User: The target is an S24/S26 family peptidase from Sphingobacterium, possibly just one domain of it.

Target sequence: MQNAKSKEGTLLVKNNVFFKEVKTLLDIGNDVSFRIKGNSMLPFLSNGNKVLIRRATKEDLKYGKIILAKSDFGYVLHRLVWKNSRWIWLAGDNNLVQLEKIDIKNILGYVVSAESEDKKIDVDSYSHKFFSFIWFILRPIRLVIHYITKIIKSK

Starting binder: QFEPWVGPGDYVEVFPFKILNPDKPPTEEDQREIVKLMLEAKNEKEMIEKVKKFFEEKGYEYEELQ

Modelled complex:
């Protein structure tokens, strides 16, 4: 009877409830793992990838790290692209324009490792850092291609 | 564009509980306890056992992913 009501059987928990508990564990020094939902980090991370999150110190906030943070619009897991002594700027790898400006006090942690079902994704490798950087600086070109593709598909 | 945790009302899918079919969602307090049990567990087997016990104690109907 209940089987007909949910094809996926997904455990659904509100984001603020989930991430409050994540923060508690990170704050006491425990790493936390979970699967991501969404595609904002394509092509580097995809829906269903498992990430391991560690509490971030200021030393950990290096360019190209993938940061878990609370923004005004909810929690984000995005790449650090700029910083100063108080603020960081995060970019979703799949986003063409958006940046999130985050007060450092609202950072929960950073991705130390990730994996797909059948292979590890080394987020700290030099190749990952290089290609994610190139991908970010190509945002203007990617934006132009997006609009050209949109025009072609509308015909 | 998609973000993993964008905006109010977005939900987290937590391995290994991809299947949960309640007629109504858990209360916010029960959600907190479910998350606590999942994140404190040492391994997947312990997580499943603790969460199943919680569902049974609270009377939630659920499906376990095989």
């Amino acid at each position: 009877m209940q089987n007909a009501k949910s094809k996926e059987g997904t455990l659904l928990v509100k984001n603020n409830v989930f991430f409050k508990e994540v923060k508690t564990l990170l704050d006491i020094g425990n790493d936390v793992s979970f699967r991501i939902k969404g595609n904002s980090m394509l092509p580097f991370l995809s829906n269903g990838n498992k990430v391991l999150i560690r509490r971030a110190t200021k030393e950990d906030l290096k360019y190209g790290k993938i940061i878990l943070a609370k923004s005004d619009f909810g929690y984000v897991l995005h790449r650090l692209v700029w910083k100063n002594s108080r603020w960081i700027w995060l970019a979703g790898d799949n986003n063409l324009v958006q940046l999130e400006k985050i007060d450092i006090k609202n950072i929960l942690g950073y991705v130390v490792s990730a994996e797909s079902e059948d292979k590890k994704i080394d987020v700290d490798s030099y190749s990952h850092k290089f290609f994610s950087f190139i991908w970010f600086i190509l945002r203007p070109i990617r934006l132009v291609i997006h609009y050209i593709t949109k025009i072609i598909k509308s015909k | 564009q998609f973000e993993p945790w964008v905006g109010p009302g977005d939900y987290v899918e937590v391995f290994p509980f991809k299947i949960l079919n309640p007629d109504k969602p858990p209360t916010e307090e029960d959600q907190r306890e479910i998350v606590k049990l999942m994140l404190e567990a040492k391994n997947e087997k312990e997580m499943i056992e603790k969460v199943k016990k919680f569902f049974e104690e609270k009377g939630y109907e659920y499906e376990e992913l095989q």

Every structure and outcome here is a model's prediction, not a lab measurement.

Is R32K/E61K/E63D predicted to hurt or help binding?

Reply: Neither. In the starting binder, R32 on the first helix only grazes the target's V17 and E21, while E61 and E63 have no steady partner. The variant cannot be placed reliably, so its contacts are unknown. The start remains the running best.

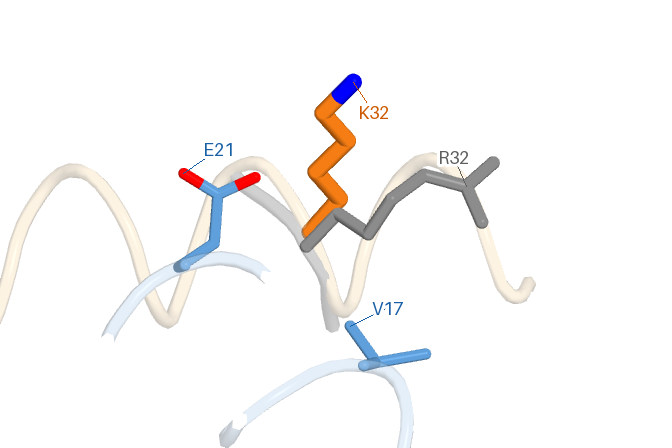
R32K near the target's V17 and E21, with the old side chain gray, the new one orange and target residues blue. Throughout, dashed lines are the polar contacts of just the one model drawn; some don't hold up in repeat predictions, and the text doesn't count them.

User: What's the likely effect of D10I/D23N/Q31M?

Reply: A predicted loss in binding. The binder's loop residue D10 makes a backbone hydrogen bond with target N15, and D23 has no lasting contact. Its Q31 rests on target V13 and hydrogen-bonds to the K14 backbone. Methionine lacks glutamine's amide, a plausible cost, but the new pose is uncertain and no replacement is isolated.

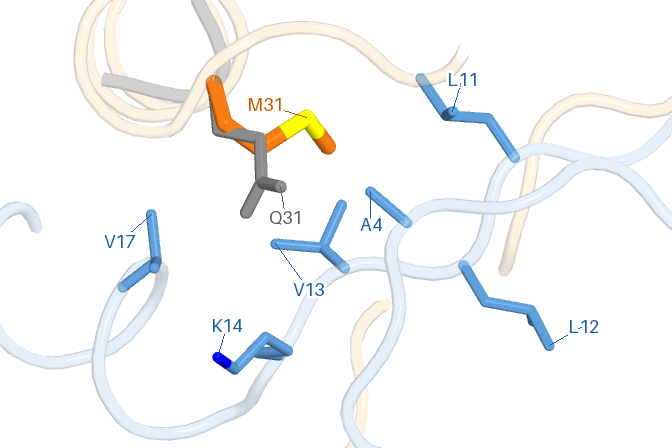
Q31M beside the target's L11, V13, K14 and V17.

User: Can W5D/L20K/E63D out-bind the running best in the prediction?

Reply: No, it ties. The binder's W5, on the first strand, lies against target R35; aspartate meets target S40 instead, in a shifted pose. Binder E28 also loses its salt bridge to target K14. Positions 20 and 63 stay clear of the interface.

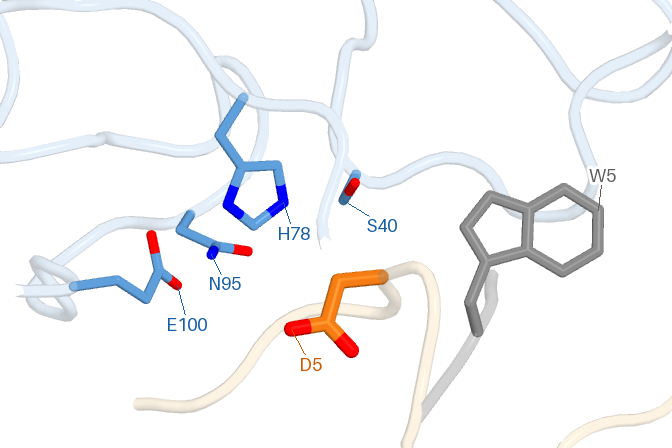
W5D near the target's S40, H78, N95 and E100, with the old binder overlaid on the new pose.

User: If we swap in Q1L/R32F/E61Y, is the binder expected to hold on any differently?

Reply: Yes, it is expected to lose hold, and no dependable pose emerges. Of these binder residues, only R32 reaches the target, lightly, at V17 and E21. Phenylalanine may suit that acidic neighbor poorly, but all three replacements make polar positions greasier and any could contribute.

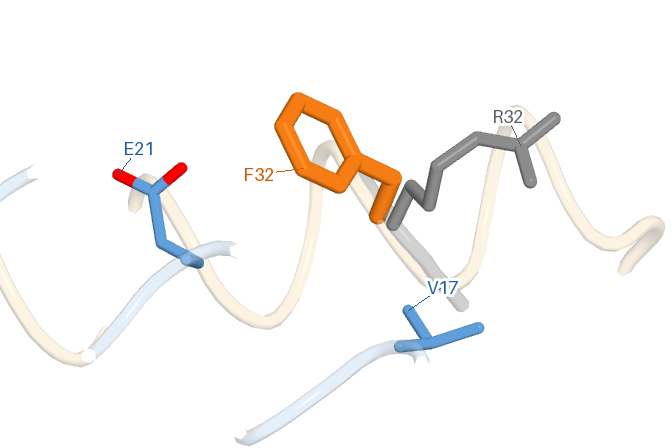
R32F next to the target's V17 and E21.

User: Does E3I/P4E/R32K hurt or help predicted binding?

Reply: Neither. Binder positions 3 and 4 start without steady contacts; now I3 brushes target F18 and E4 lies against target K37. The binder's K32 settles on target E21. But the pose moves and binder E28's salt bridge to target K14 goes, perhaps offsetting the gains.

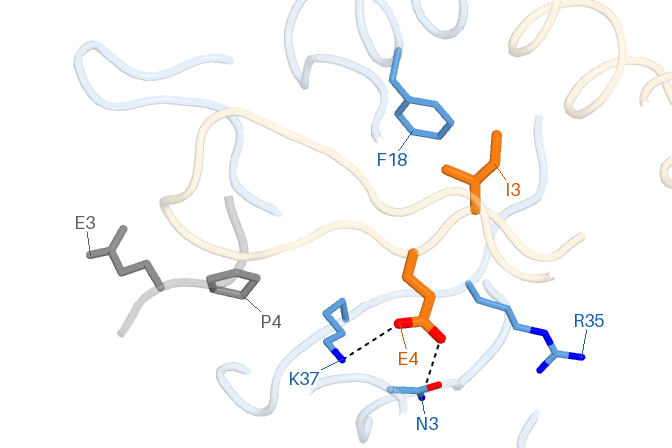
P4E and E3I near the target's F18, R35 and K37, with the old binder overlaid on the new pose.

User: What's the likely effect of Q31M/V35I/F55A?

Reply: Binding is predicted to weaken, and there is no trustworthy pose. The binder again gives up the Q31 amide that bonds to target K14's backbone. Its V35 fits against target V13, F18 and E21, where isoleucine might crowd. Its F55 only skims target L11, but alanine could leave a cavity within the binder. These possibilities cannot be separated.

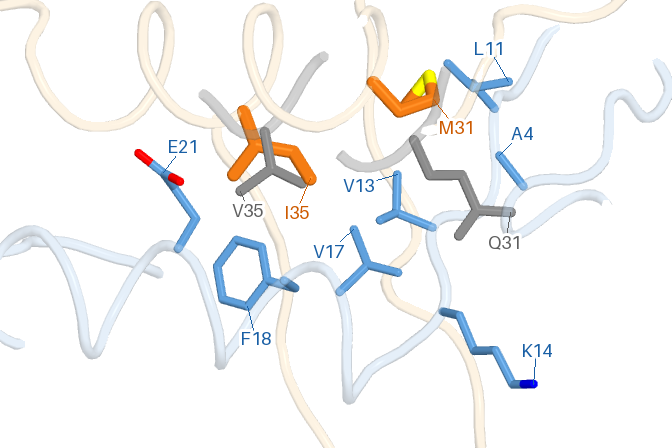
V35I and Q31M by the target's V13, K14, F18 and E21.

User: Can Q1M out-bind the running best, as modelled?

Reply: No, they come out level. The binder's first residue goes from having no stable partner to lying on target R35, and its P22 picks up target S6. A contact at a flexible chain end may be worth little.

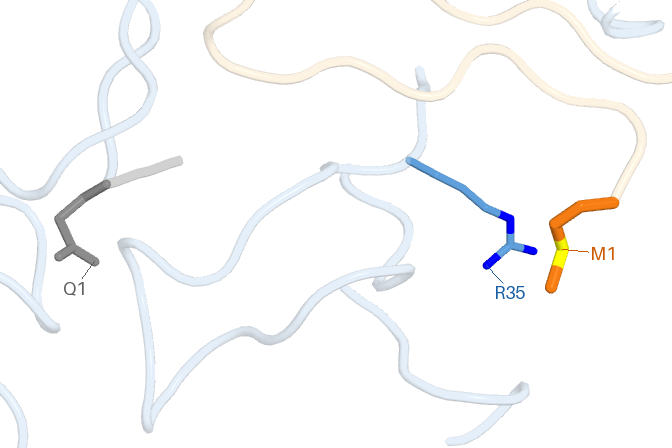
Q1M at the target's R35, with the old binder overlaid on the new pose.

User: With F17V/M38E/L39A, does the predicted hold change?

Reply: Yes, it weakens, and the placement becomes uncertain. The binder's F17 pairs through its backbone with target L11, and M38 has no steady target contact. Its L39 covers target F18, E21, V22 and L25, a mostly hydrophobic patch that alanine is probably too short to fill, though the other replacements may also matter.

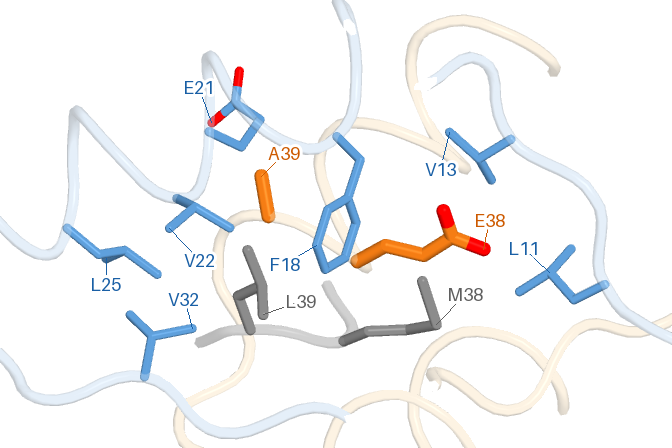
L39A and M38E near the target's F18, E21, V22 and L25, with the variant overlaid on the earlier pose.

User: Is Q1M/F2Y/I19L expected to hurt or help binding?

Reply: Neither. None of these binder positions starts with a firm contact. M1 now grazes target R35, Y2 stays free, and L19, on the third strand, reaches target L11. The binder's K36 meets target E21, but its E40 approaches the same acid, which may cancel some benefit.

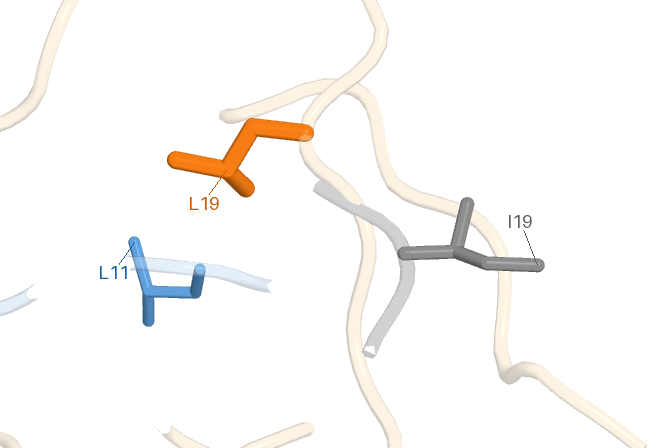
I19L beside the target's L11, with the old binder overlaid on the new pose.

User: What's the likely effect of I19M alone?

Reply: A predicted gain in binding, making this the running best. Where isoleucine has no steady contact, the binder's M19 rests on target L11 and forms a backbone hydrogen bond with target G9. Its long, flexible side chain may help the strands pair further along. That apparently outweighs lost packing between binder Y11 and target V13, and between binder E13 and target K37.

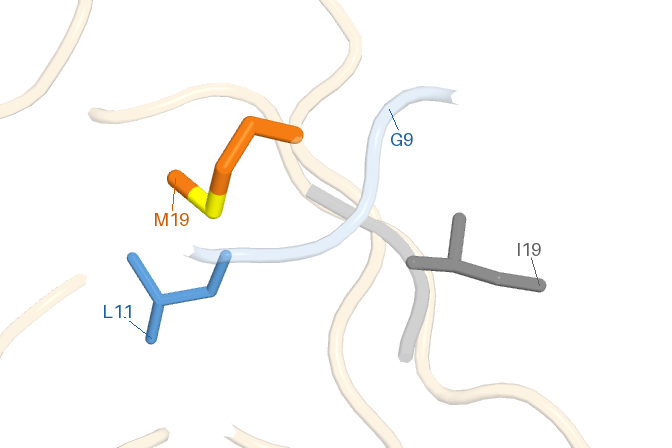
I19M with the target's G9 and L11, the old binder overlaid on the new pose.

User: Can adding E40D beat the running best in predicted binding?

Reply: No, it ties. The binder's E40, on the first helix, just reaches target L25, and the shorter aspartate lets go. Small gains elsewhere, including binder I34 on target L11, make no clear difference. E40 stays.

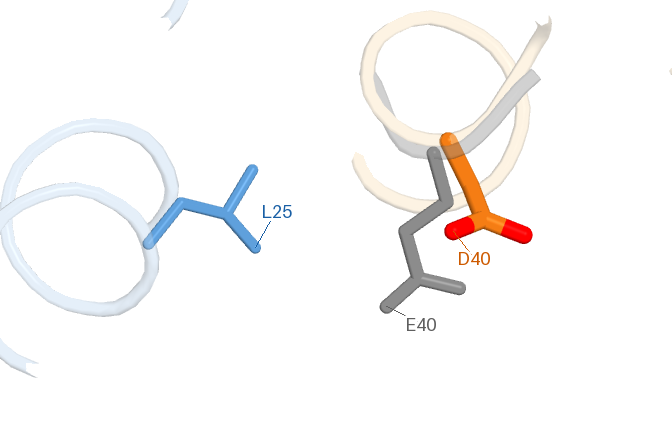
E40D near the target's L25.

User: If we swap in F55W, does the modelled binder hold on any differently?

Reply: Yes, it loses hold and has no reliable pose. The binder's F55, on the second helix, makes only glancing contact with target L11, so lost contact explains little. The larger ring may disturb the binder's own packing or crowd that leucine.

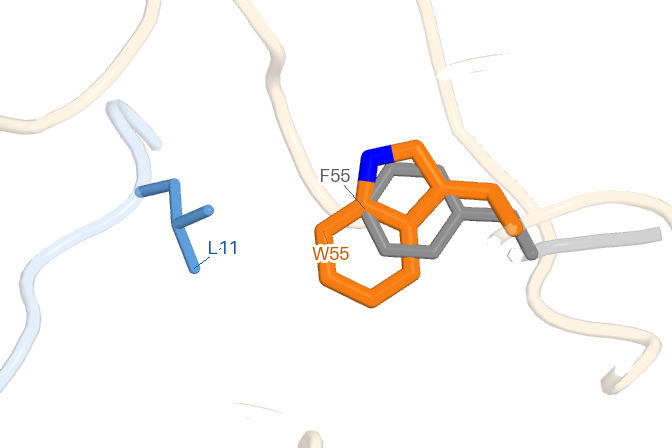
F55W near the target's L11.

User: Is Y11E/M38Y/F55L predicted to hurt or help binding?

Reply: It helps greatly, and this candidate becomes the running best. The binder's Y11, on the second strand, touches target Q2, L12 and K14 and bonds to N15; glutamate instead lies along target L12 and V13. Binder position 38 still has no steady contact, and L55 still skims target L11.

Elsewhere, binder E3 and P4 gain target F34, and binder R32 forms a salt bridge with target E21, while binder E13 loses its bridge to target K37 and binder V12 leaves target N15. The complex may seat better overall, but no single replacement can take the credit.

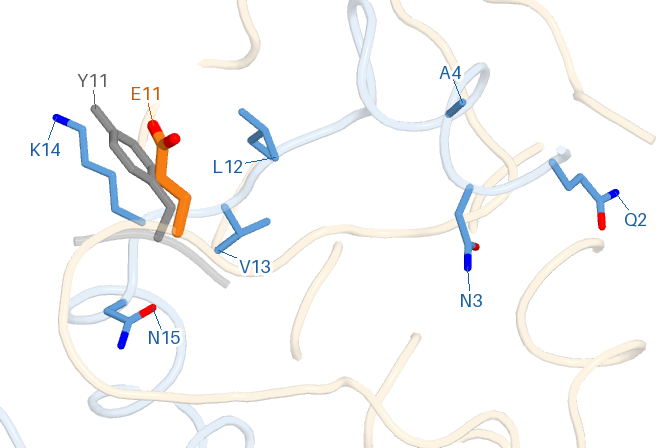
Y11E among the target's Q2, L12, V13, K14 and N15.

User: What's the likely effect of V14N/F17Y/K18Y?

Reply: A large loss in binding is expected. The binder's V14 and F17 both pack against target L11 and pair with its backbone. N14 turns to target T10 and L12, Y17 disengages, and binder position 18 moves from target G9 to backbone pairing with L11. The pose shifts, and binder E3 leaves target F34, R35 and K50. The strands seem to slip out of register, perhaps because target L11 loses its nonpolar neighbors.

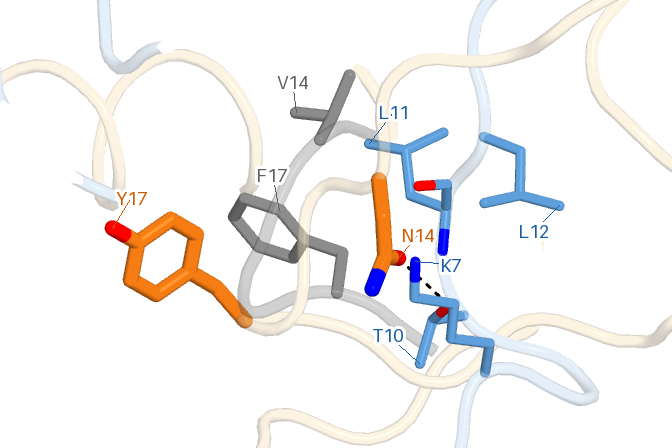
V14N and F17Y near the target's T10, L11 and L12, with the old binder overlaid on the new pose.

User: Can E3G/V14L/F15H out-bind the running best in the prediction?

Reply: Yes, it can, and it becomes the running best. The binder's L14 keeps the backbone pairing and packing with target L11 and extends to V13, a good hydrophobic match. Its H15 touches target T10, where phenylalanine has no steady partner. G3 surrenders glutamate's salt bridges to target R35 and K50, yet binder F2 gains a backbone hydrogen bond to R35 and binder W5 reaches target K37. Glycine may free that segment to settle, though each replacement's share is unknown.

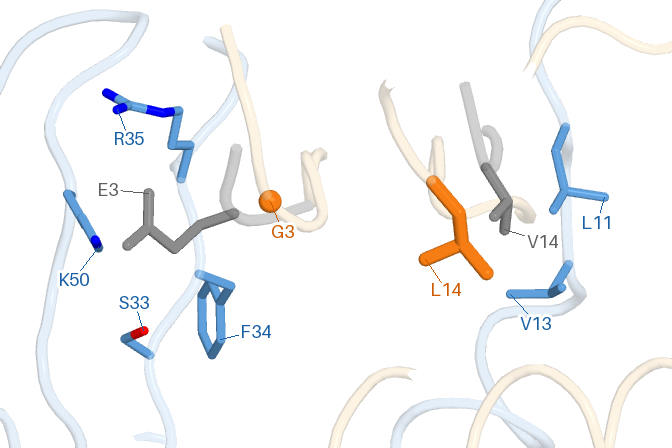
V14L and E3G with the target's L11, V13, F34, R35 and K50.

User: With R32K alone, is the binder expected to hold on any differently?

Reply: Not really. The binder's R32 now rests on target V17, and lysine does the same, presumably with its similar aliphatic stem. New contacts elsewhere, such as binder Q1 with target R35, bring no clear gain.

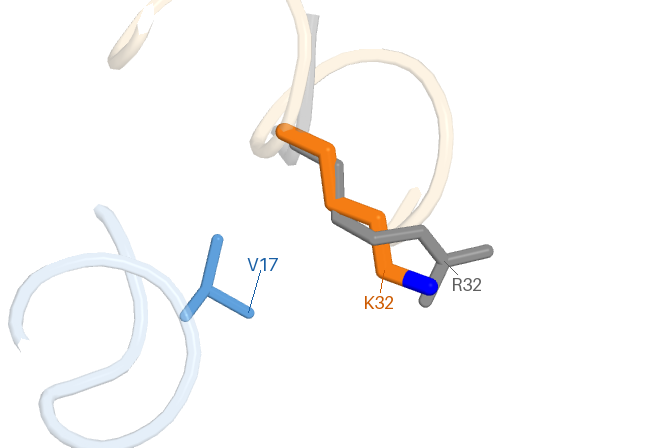
R32K against the target's V17.

User: Does R32K/K58Q/E64V hurt or help predicted binding?

Reply: Neither. Lysine again preserves the contact with target V17. Binder positions 58, on the second helix, and 64, on the last strand, have no steady target contact before or after, so the running best stands.

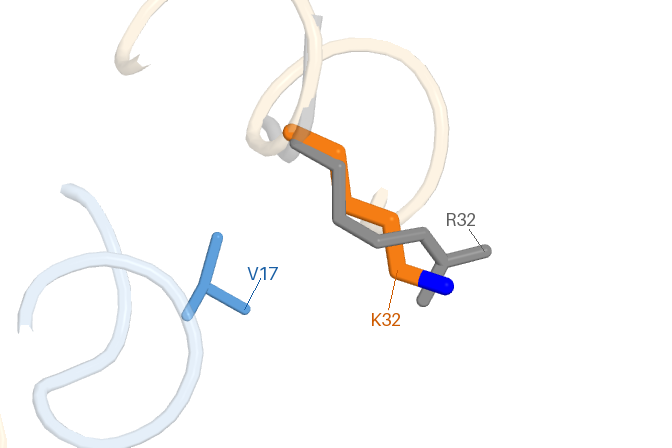
R32K beside the target's V17.

User: What's the likely effect of L39N?

Reply: A loss in predicted binding. The binder's L39 spans target F18, E21 and L25, whereas asparagine keeps only L25. A small polar side chain probably covers this greasy helix face poorly, consistent with the earlier loss for the candidate containing L39A.

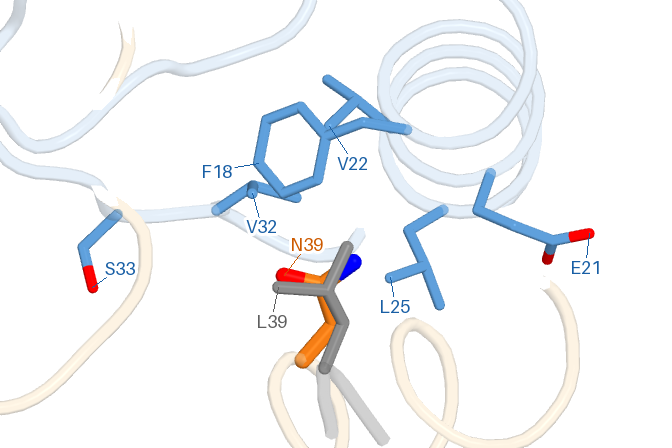
L39N facing the target's F18, E21, V22 and L25.

User: Can E28D out-bind the running best, as modelled?

Reply: No, it ties. The binder's E28, on the first helix, lies against target V17; aspartate trades that for packing and a salt bridge with target K14. The exchange looks even, so E28 stays.

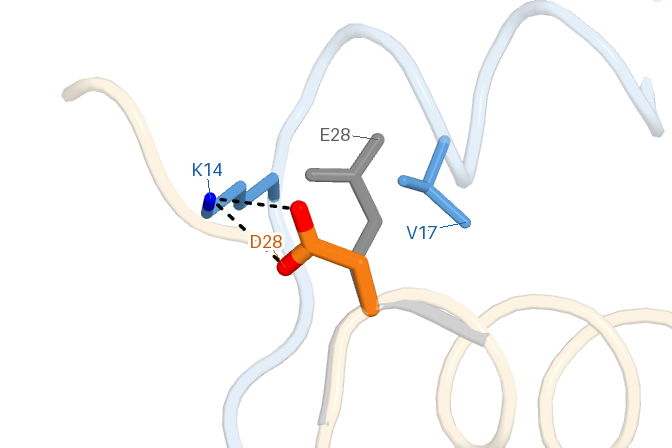
E28D near the target's K14 and V17.

User: Which design is best overall, and what does this target want?

Reply: The best carries E3G/Y11E/V14L/F15H/I19M/M38Y/F55L. It is predicted to bind far better than the start, with a confidently modelled interface.

Final binder: QFGPWVGPGDEVELHPFKMLNPDKPPTEEDQREIVKLYLEAKNEKEMIEKVKKFLEEKGYEYEELQ

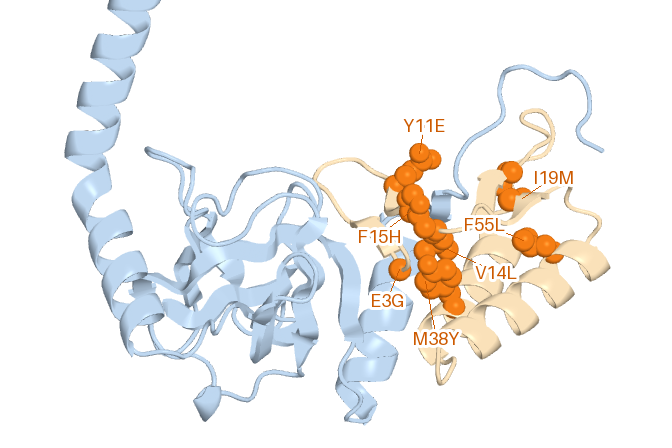
The whole final complex, with the target pale blue, the binder pale orange and side chains that differ from the start as orange spheres.

The predictions favor backbone pairing supported by hydrophobic side chains. Binder D10, V12, L14, F17 and M19 hydrogen-bond along target N15, V13, L11 and G9. Leucine at 14, phenylalanine at 17 and methionine at 19 surround target L11, with methionine's benefit shown on its own. Binder P4 and V6 add nonpolar cover for target F18 and F34 while pairing with the backbone around R35 and K37.

On the binder's first helix, the predictions favor leucine at 39 against target F18, E21 and L25. Valine at 35 and glutamine's amide at 31 also look worth keeping, though neither is changed alone. Salt bridges seem negotiable, and similar charged residues are tolerated at binder positions 28, 32 and 40.

The predictions disfavor asparagine at binder position 39 and tryptophan at 55 and, less certainly, polar replacements around target L11 that may disturb the strand register.